# Side-chain substitutions in a minibinder against a nucleotidyltransferase-like protein

The target was a nucleotidyltransferase-like protein from Betaproteobacteria.

Target sequence: MTEFHTLYLPEKYAEQVRDLLQKHIPEAEVWAYGSRVRGDFYDASDLDLVARFPSTKKRDVFRLCAMAEAFQESNLPIIVQIIDWDGIPNSFREEILAKYVVVQKGAGDAMD

Starting binder sequence: NKEKEIKKLREIKKKLYKMQQGILKIIFILDEFIDEHDDDDDEEIKELIRIIISMLMELFEILHKLRRYIERALAERQ

The predicted pose of the binder on its target:
């Protein structure tokens, strides 16, 4: 098992999230963090995602906007927020590194 | 009461999310403007735009922290 943390999200929603990520940003490694990983979530808790792109092109913001729109247009009953790893402060990165689950491996050339 | 408070907190969380989505769209447009005028000598306006992008990123972060606070508040009431 490559993950040692649990993502607290019904499998039907997790599958929809993975399908949308693969369709829109298949090259990105995507991690889940926040309450659905820590275990202090509620039914309506957001799903917090961070995307790590294999290259740091300025177009990453555009791709995240398109991805966020795809989640908003889906029939998912929860808010899915996705942010760019490269665009957040180090303190935020350290919070995420403390506990996360890999949702999508991406292209693999930027693997840990 | 508790149910009214939960409903209000959920509404606030949704509005903060909508603000964050709007911020990302604005940042995208501003990034595109800078890219399209890379050859332009008007560095003064481009510098102002970069400052605005930096401020929008900070606002996005503050809104994220507030949504996390609201998530904890909702969890405590459930």
């Amino acid at each position: 098992m490559t993950e040692f943390h649990t993502l607290y999200l019904p499998e039907k929603y997790a599958e929809q999230v993975r399908d949308l990520l693969q369709k829109h940003i298949p090259e990105a490694e995507v991690w889940a963090y926040g309450s659905r990983v820590r275990g202090d979530f509620y039914d309506a808790s957001d799903l917090d995602l961070v995307a790590r792109f294999p290259s740091t092109k300025k177009r990453d913001v555009f791709r995240l906007c398109a991805m966020a729109e795809a989640f908003q247009e889906s029939n998912l009953p929860i808010i899915v927020q996705i942010i760019d790893w490269d665009g957040i402060p180090n303190s935020f990165r350290e919070e995420i590194l403390a506990k996360y689950v890999v949702v999508q491996k991406g292209a693999g050339d930027a693997m840990d | 009461n508790k149910e009214k408070e939960i409903k209000k907190l959920r509404e606030i969380k949704k509005k903060l999310y909508k603000m964050q989505q709007g911020i990302l769209k604005i940042i995208f447009i501003l990034d595109e403007f800078i890219d399209e005028h890379d050859d332009d000598d008007d560095e003064e306006i481009k510098e102002l735009i970069r400052i605005i992008i930096s401020m929008l990123m900070e606002l996005f972060e503050i809104l994220h922290k507030l949504r996390r606070y609201i998530e904890r508040a909702l969890a405590e009431r459930q």

None of these binders was made or assayed, and all structures and effects on binding are predictions.

## 1. K13→Y

The first variant replaced K13, in the binder's first helix, with tyrosine. The starting design, which served as the baseline, had no reliable placement on the target, so the lysine had no assignable partners. For this binder, K13→Y was predicted to be roughly binding-neutral. The variant could not be placed either, and the substitution was dropped.

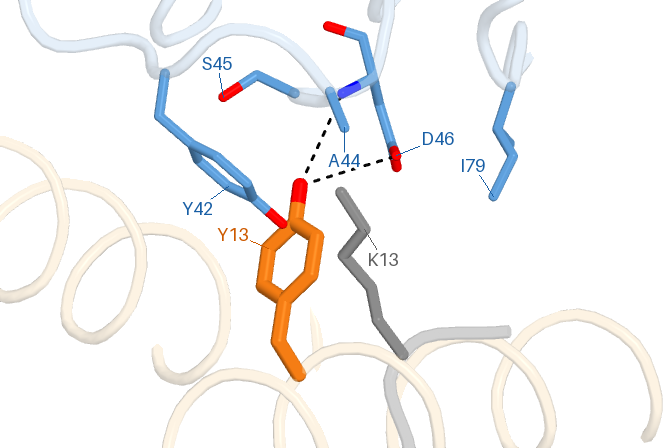
K13→Y near target Y42, D46 and I79, with the old side chain in gray, the new one in orange and target residues in blue. Dashes in these pictures mark polar contacts in a single prediction; a bond that most other predictions lack is treated as absent in the text.

## 2. D31→E

D31→E lengthened an acidic side chain in the first helix, again one with no known contacts. With it in place, the target was expected to be engaged about as well as by the baseline. An extra methylene brought no defined binding mode, and the starting design remained the baseline.

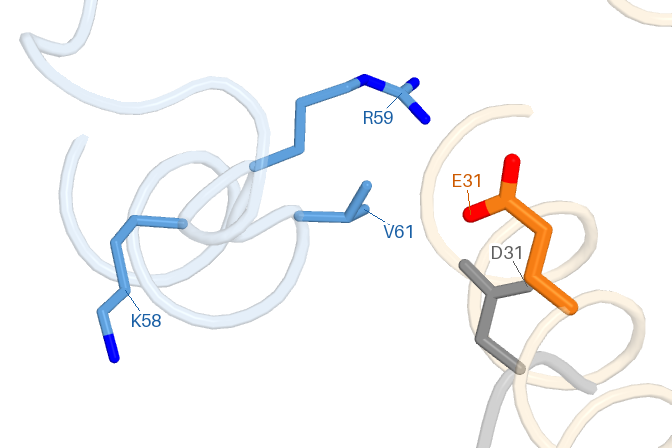
D31→E with target K58, R59 and V61.

## 3. I52→T, E61→F and E71→Q

Three residues of the second helix, none with assignable contacts, were changed together. Predicted affinity improved, and the variant became the baseline.

The binder now had a defined position. Its F61 lay against target I88, P89 and F92. Its Q71 hydrogen-bonded to target S35 and the backbone of D46, while resting on Y42, S45 and D46. Binder T52 found no consistent partner. Plausibly, an aromatic ring suited the nonpolar patch better than a carboxylate, and a neutral amide avoided repulsion from target D46, although the individual contributions were not separated.

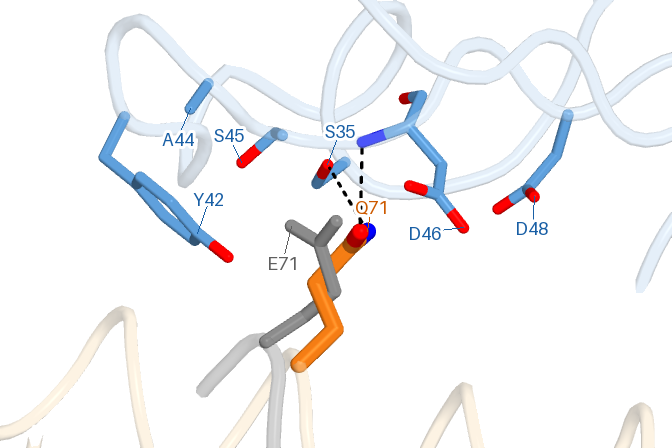
E71→Q with target S35, Y42, S45 and D46.

## 4. I27→S, D31→A and R67→A

In the baseline, binder I27 grazed target V61, binder D31 grazed target K58, and binder R67 formed a salt bridge with target D46. Trimming all three was computed to be about neutral for binding.

S27 still brushed target V61, A31 met target F62, and A67 had no lasting contact. Elsewhere, binder L24 gained contact with target L64, and binder H64 a hydrogen bond to target Q81. These gains may have offset the missing salt bridge, or the bridge may have contributed little. The baseline was unchanged.

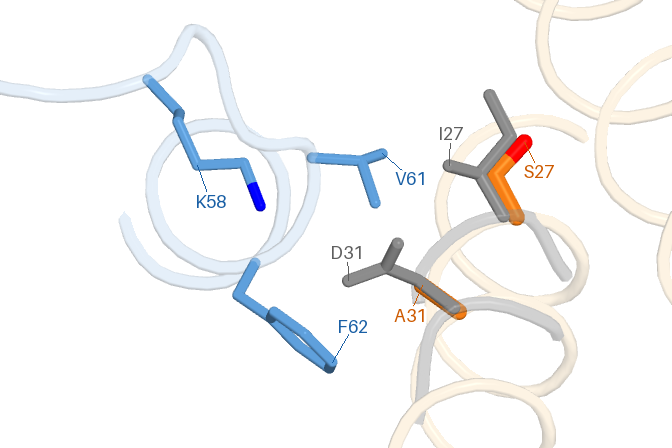
D31→A and I27→S with target K58, V61 and F62.

## 5. Q71→K

Lysine replaced binder Q71, which had hydrogen-bonded to target S35 and the D46 backbone and lain against Y42 and S45. With Q71→K in place, modelled engagement was far worse than for the baseline.

The binder no longer held a dependable position. A positive charge might seem suited to a site beside an aspartate, but lysine is longer than glutamine and its ammonium group cannot accept hydrogen bonds. The site probably depended on the geometry of the amide, and Q71 was kept.

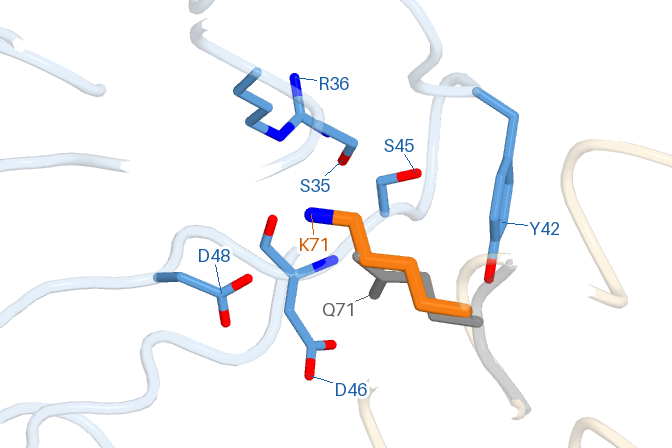
Q71→K, laid onto the earlier design's pose, with target S35, Y42, S45 and D46.

## 6. Q21→D and F61→I

Binder Q21 made only glancing contact with target A68, E69 and Q72, whereas binder F61 covered target I88, P89 and F92. Predicted affinity for the double substitution was severely compromised.

No well-defined complex remained, and the variant was discarded. Isoleucine may have lacked the broad face needed to span the proline and phenylalanine rings, and the new aspartate may have been repelled by target E69. Either could have caused the loss.

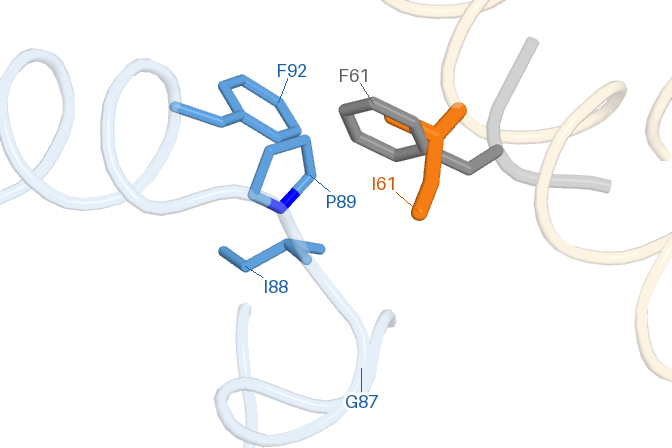
F61→I with target G87, I88, P89 and F92.

## 7. M57→K and R72→Q

Binder M57 had no regular partner on the target, and binder R72 sat near the similarly charged target R38. For this binder, M57→K with R72→Q was predicted to help binding, and both were carried forward.

K57 likewise made no stable contact, while the new glutamine lightly touched target R38 and D40. In the first helix, binder K25 and I27 settled against target E69 and V61, respectively. Relief of repulsion between the arginines was a likely explanation, though an indirect effect of K57 could not be excluded.

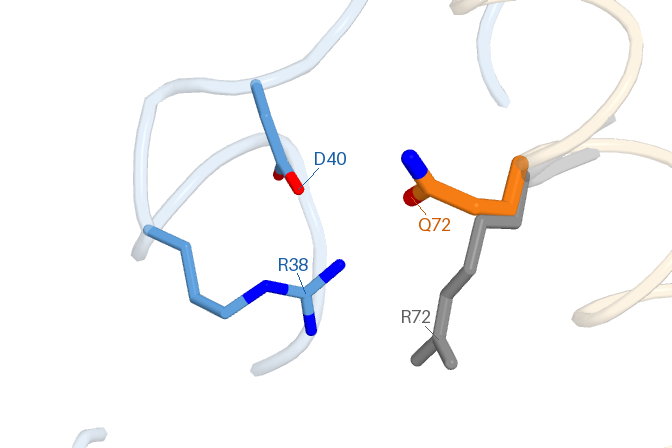
R72→Q with target R38 and D40.

## 8. R67→K

This substitution preserved the positive charge of binder R67, the salt-bridge partner of target D46. With lysine in place, the target was predicted to be engaged far less well than by the baseline.

The binder's placement became uncertain, and R67 was retained. Lysine cannot reproduce the flat, multidentate hydrogen bonding of a guanidinium group, yet alanine had been tolerated here alongside other substitutions in variant 4. Loss of the arginine contact alone therefore did not explain the result.

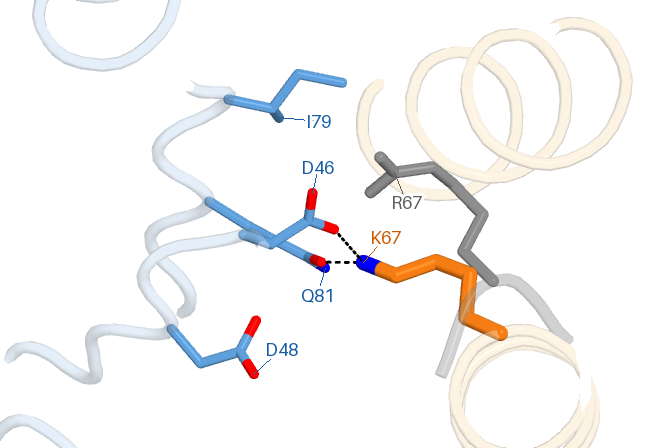
R67→K with target D46, D48, I79 and Q81.

## 9. F28→I

Binder F28, in the first helix, had rested on target F62 before being exchanged for isoleucine. Computed affinity improved, making this variant the baseline.

I28 reached target V61 and C65 as well as F62. The smaller, branched side chain probably fitted among these residues of the target helix more readily than a rigid aromatic ring.

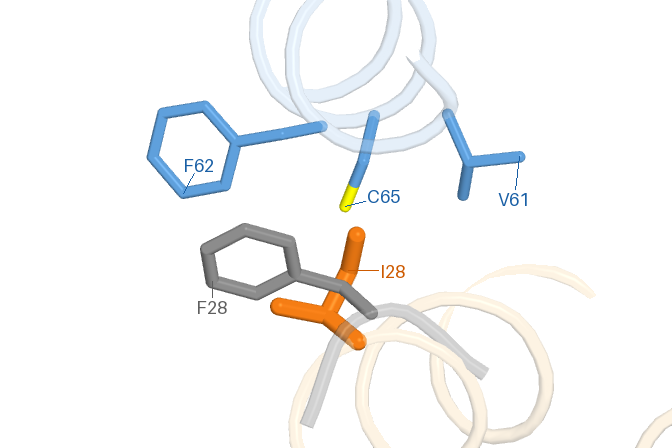
F28→I with target V61, F62 and C65.

## 10. K25→R, A75→V and Q78→Y

Binder K25 formed a salt bridge with target E69, while A75 and Q78, toward the binder's C terminus, both lay on target Y42. Together, the three substitutions were predicted to hinder binding.

R25 kept the salt bridge, Y78 stayed on target Y42, and V75 extended its contacts to target D40 and F41. Binder Q71, however, lost its packing against target Y42. Added bulk around that ring may have disturbed the glutamine, but no single substitution could be blamed. None was kept.

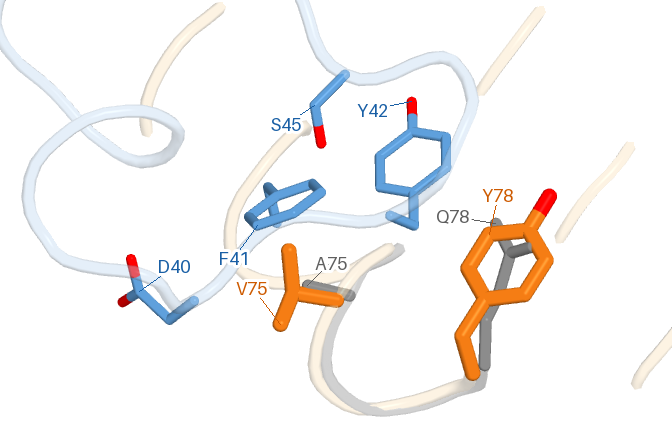
A75→V and Q78→Y with target D40, F41 and Y42.

## 11. Y17→I, R68→M and L74→R

Binder Y17 lay against target Q72 and I79, and binder L74 against target Y42. Binder R68 contacted target F92 and paired with E95, though it also approached the positive charge of R38. With all three replaced, expected engagement fell far below that of the baseline.

The variant had no trustworthy binding mode and was set aside. Removing the aromatic ring at position 17, losing the salt bridge at 68 and putting a charge into the nonpolar contact at 74 were all possible causes.

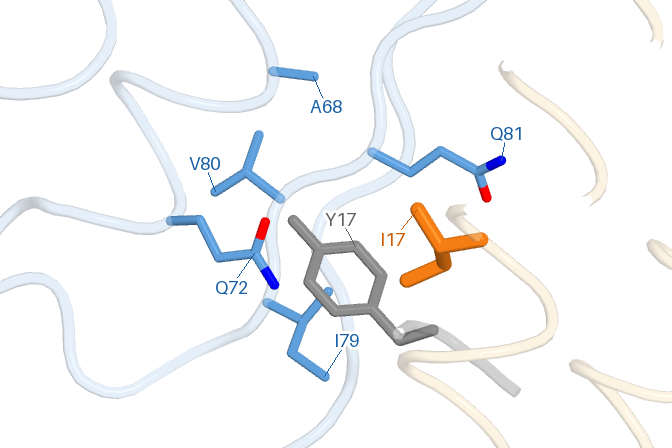
Y17→I with target Q72, I79 and Q81.

## 12. K13→R and Y17→F

Two conservative substitutions were made in the first helix. Binder K13 had hydrogen-bonded to target Y42 and formed a salt bridge with D46, and binder Y17 had rested on target Q72 and I79. Modelled affinity was greatly compromised, and the baseline stood.

The new side chains' contacts could not be established. The tyrosine hydroxyl may have mattered, or the broader arginine may have fitted the lysine's site poorly. Both variants lacking Y17 had fared badly, but neither changed that residue alone.

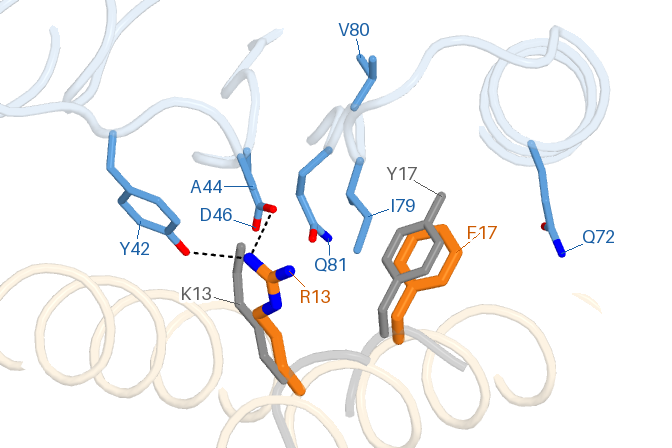
Y17→F and K13→R with target Y42, D46, Q72 and I79.

## 13. I28→V

Valine removed one carbon from binder I28, which touched target V61, F62 and C65. For this binder, I28→V was computed to help binding, and it entered the baseline.

V28 kept the same partners, and binder Q21 gained a hydrogen bond to target Q72. The progression from phenylalanine through isoleucine to valine suggested that less bulk here allowed the first helix to seat better against the target.

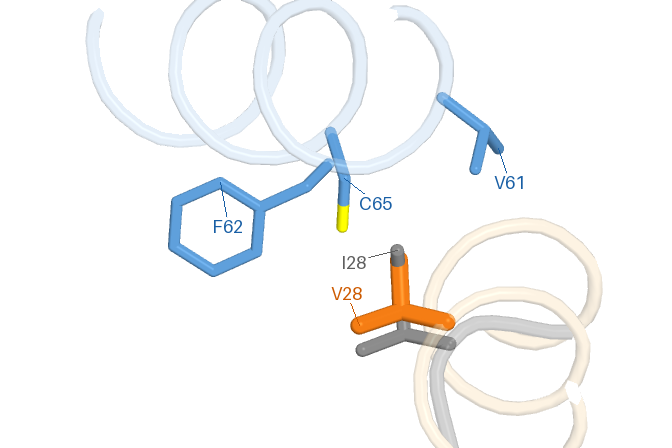
I28→V with target V61, F62 and C65.

## 14. L24→W and R67→E

This variant enlarged binder L24, which sat on target C65, and reversed the charge of binder R67, which paired with target D46. With both substitutions in place, the target was predicted to be held far more weakly than by the baseline.

W24 contacted target L64, C65 and I82. E67 hydrogen-bonded to target Q81 but placed a negative charge beside D46. Binder Y17 gained contacts with target Q72 and Q81, and binder F60 with target I83. Meanwhile, binder K13 and Q20 lost their respective hydrogen bonds to target Y42 and Q81, and binder Q21 lost its packing on target Q72. Charge repulsion, displacement by the large indole, or both probably outweighed the added contacts. The variant was rejected.

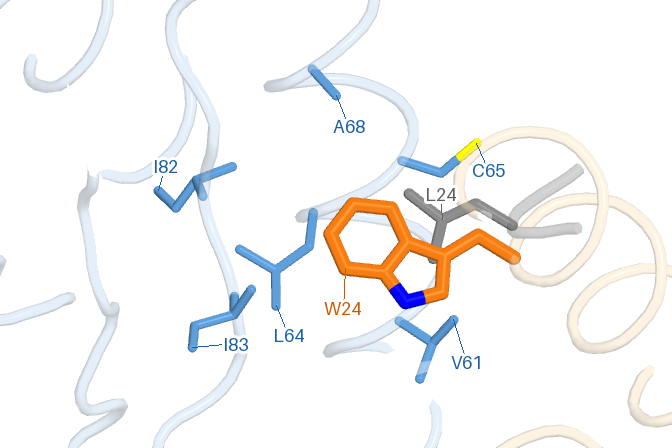
L24→W with target L64, C65 and I82.

## 15. L24→D

Binder L24, the partner of target C65, was next changed on its own to aspartate. Expected affinity was sharply reduced.

D24 only skimmed target C65, and a new hydrogen bond from binder R67 to target Q81 did not compensate. The likely cost was lost hydrophobic packing, together with the partial desolvation of a carboxylate against a nonpolar surface. Leucine stayed in the baseline.

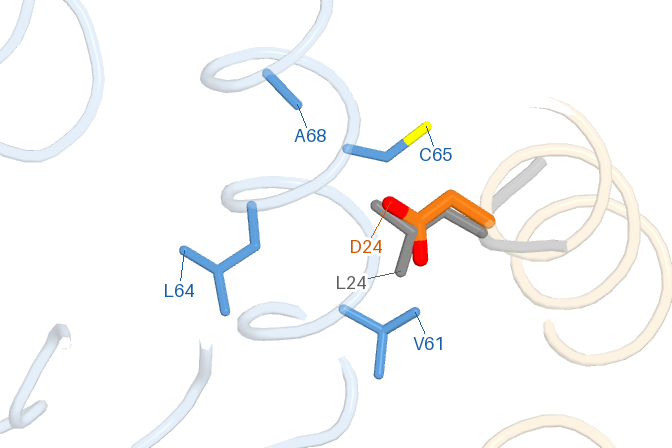
L24→D with target V61, L64, C65 and A68.

## 16. E32→F and L74→M

Binder E32 made marginal contact with target F62, and binder L74 lay on target Y42. The pair of substitutions was predicted to be essentially binding-neutral.

F32 rested against target R59 and F62, and M74 preserved the contact with target Y42. Methionine may simply have stood in for leucine while the added ring gained little, although opposing effects could also have cancelled. Neither was carried forward.

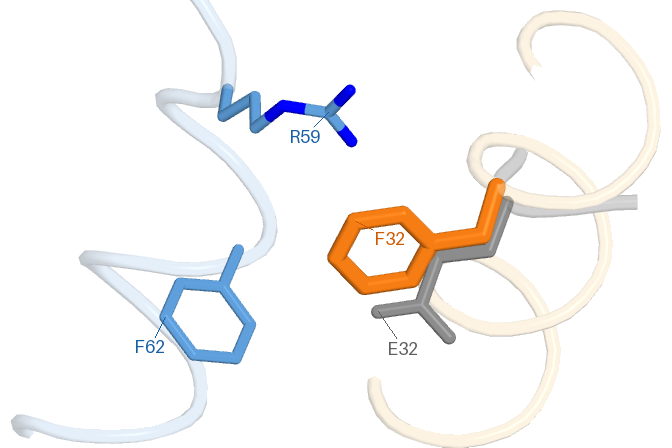
E32→F with target R59 and F62.

## 17. R68→E and A75→Y

Binder R68 lay on target F92, with an attractive partner in E95 and a repulsive neighbor in R38, and binder A75 touched target Y42. With R68→E and A75→Y in place, modelled engagement was better than for the baseline, and both were adopted.

Y75 spread across target D40, F41 and Y42. E68 kept the contact with target F92 and removed the repulsion from R38, but gave up the E95 salt bridge and came near the acidic D48. Binder K13 also lost its hydrogen bond to target Y42. Because the electrostatic changes were mixed, broader coverage of the target loop was a plausible source of the gain. This remained uncertain, since tyrosine was not tried alone and valine had reached the same residues in the unfavorable variant 10.

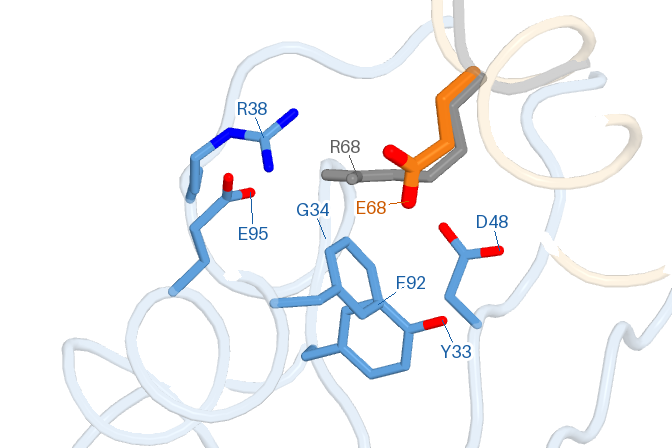
R68→E with target R38, D48, F92 and E95.

## 18. D31→R and H64→Y

Binder D31 was just within reach of target V61. Binder H64 hydrogen-bonded to target Y33 and Q81 and nestled against Q81, I83 and F92. Predicted affinity for the double substitution was heavily compromised, and the baseline was retained.

R31 met target F62. Y64 kept the histidine's packing partners and both touched and hydrogen-bonded to target Y33, but lacked the bond to Q81. Binder E32 gained packing on target F62, while binder K65 and E68 lost theirs on target F92. The larger ring probably could not bridge both polar partners as imidazole had. Suspicion fell mainly on Y64, as earlier changes at position 31 had been tolerated, but the arginine may have contributed.

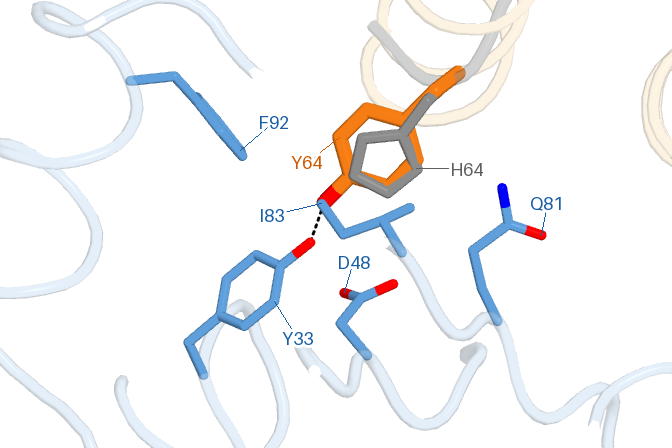
H64→Y with target Y33, Q81, I83 and F92.

## The resulting design and what the predictions favor

The best design was variant 17, which carried F28→V, I52→T, M57→K, E61→F, R68→E, E71→Q, R72→Q and A75→Y. It was predicted to bind far better than the starting design, through a confidently modelled interface.

Final binder sequence: NKEKEIKKLREIKKKLYKMQQGILKIIVILDEFIDEHDDDDDEEIKELIRITISMLKELFFILHKLREYIQQALYERQ

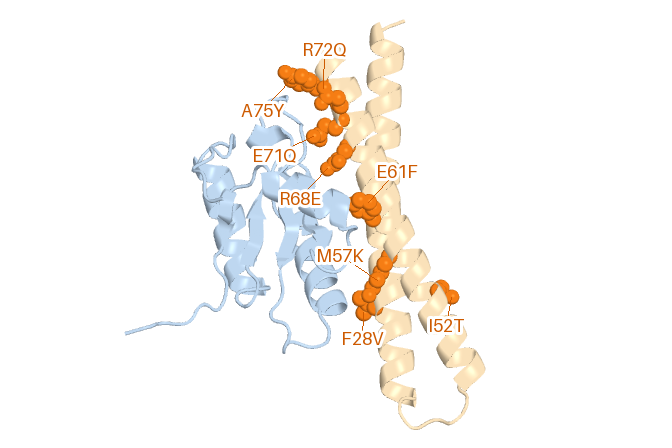
The whole final complex, with the target in pale blue, the binder in pale orange and side chains that differ from the start as orange spheres.

On the binder's first helix, the predictions favored compact nonpolar side chains, with L24, I27 and V28 facing the patch formed by target V61, F62 and C65. Valine was the best of the residues tried at position 28. Around this patch, binder Y17 lay on target Q72 and I79. Binder Q20 and Q21 hydrogen-bonded to target Q81 and Q72, and binder K13 and E32 formed salt bridges with target D46 and R59, respectively.

On the second helix, the favored arrangement placed an aromatic F61 on target I88, P89 and F92, the imidazole of H64 between target Y33 and Q81, and the neutral amide of Q71 against target S35 and the D46 backbone. Binder K65 paired with target E95, and binder R67 with target D46. Binder L74, Y75 and Q78 gathered around target Y42.

The clearest things to avoid, each shown by a single substitution, were aspartate at binder position 24, a bulky ring at 28, and lysine at 67 or 71. Combined substitutions argued more tentatively against disturbing binder K13, Y17, F61 or H64, and against placing positive charge near target R38. Neither chemical similarity nor additional contacts guaranteed that predicted binding would be preserved.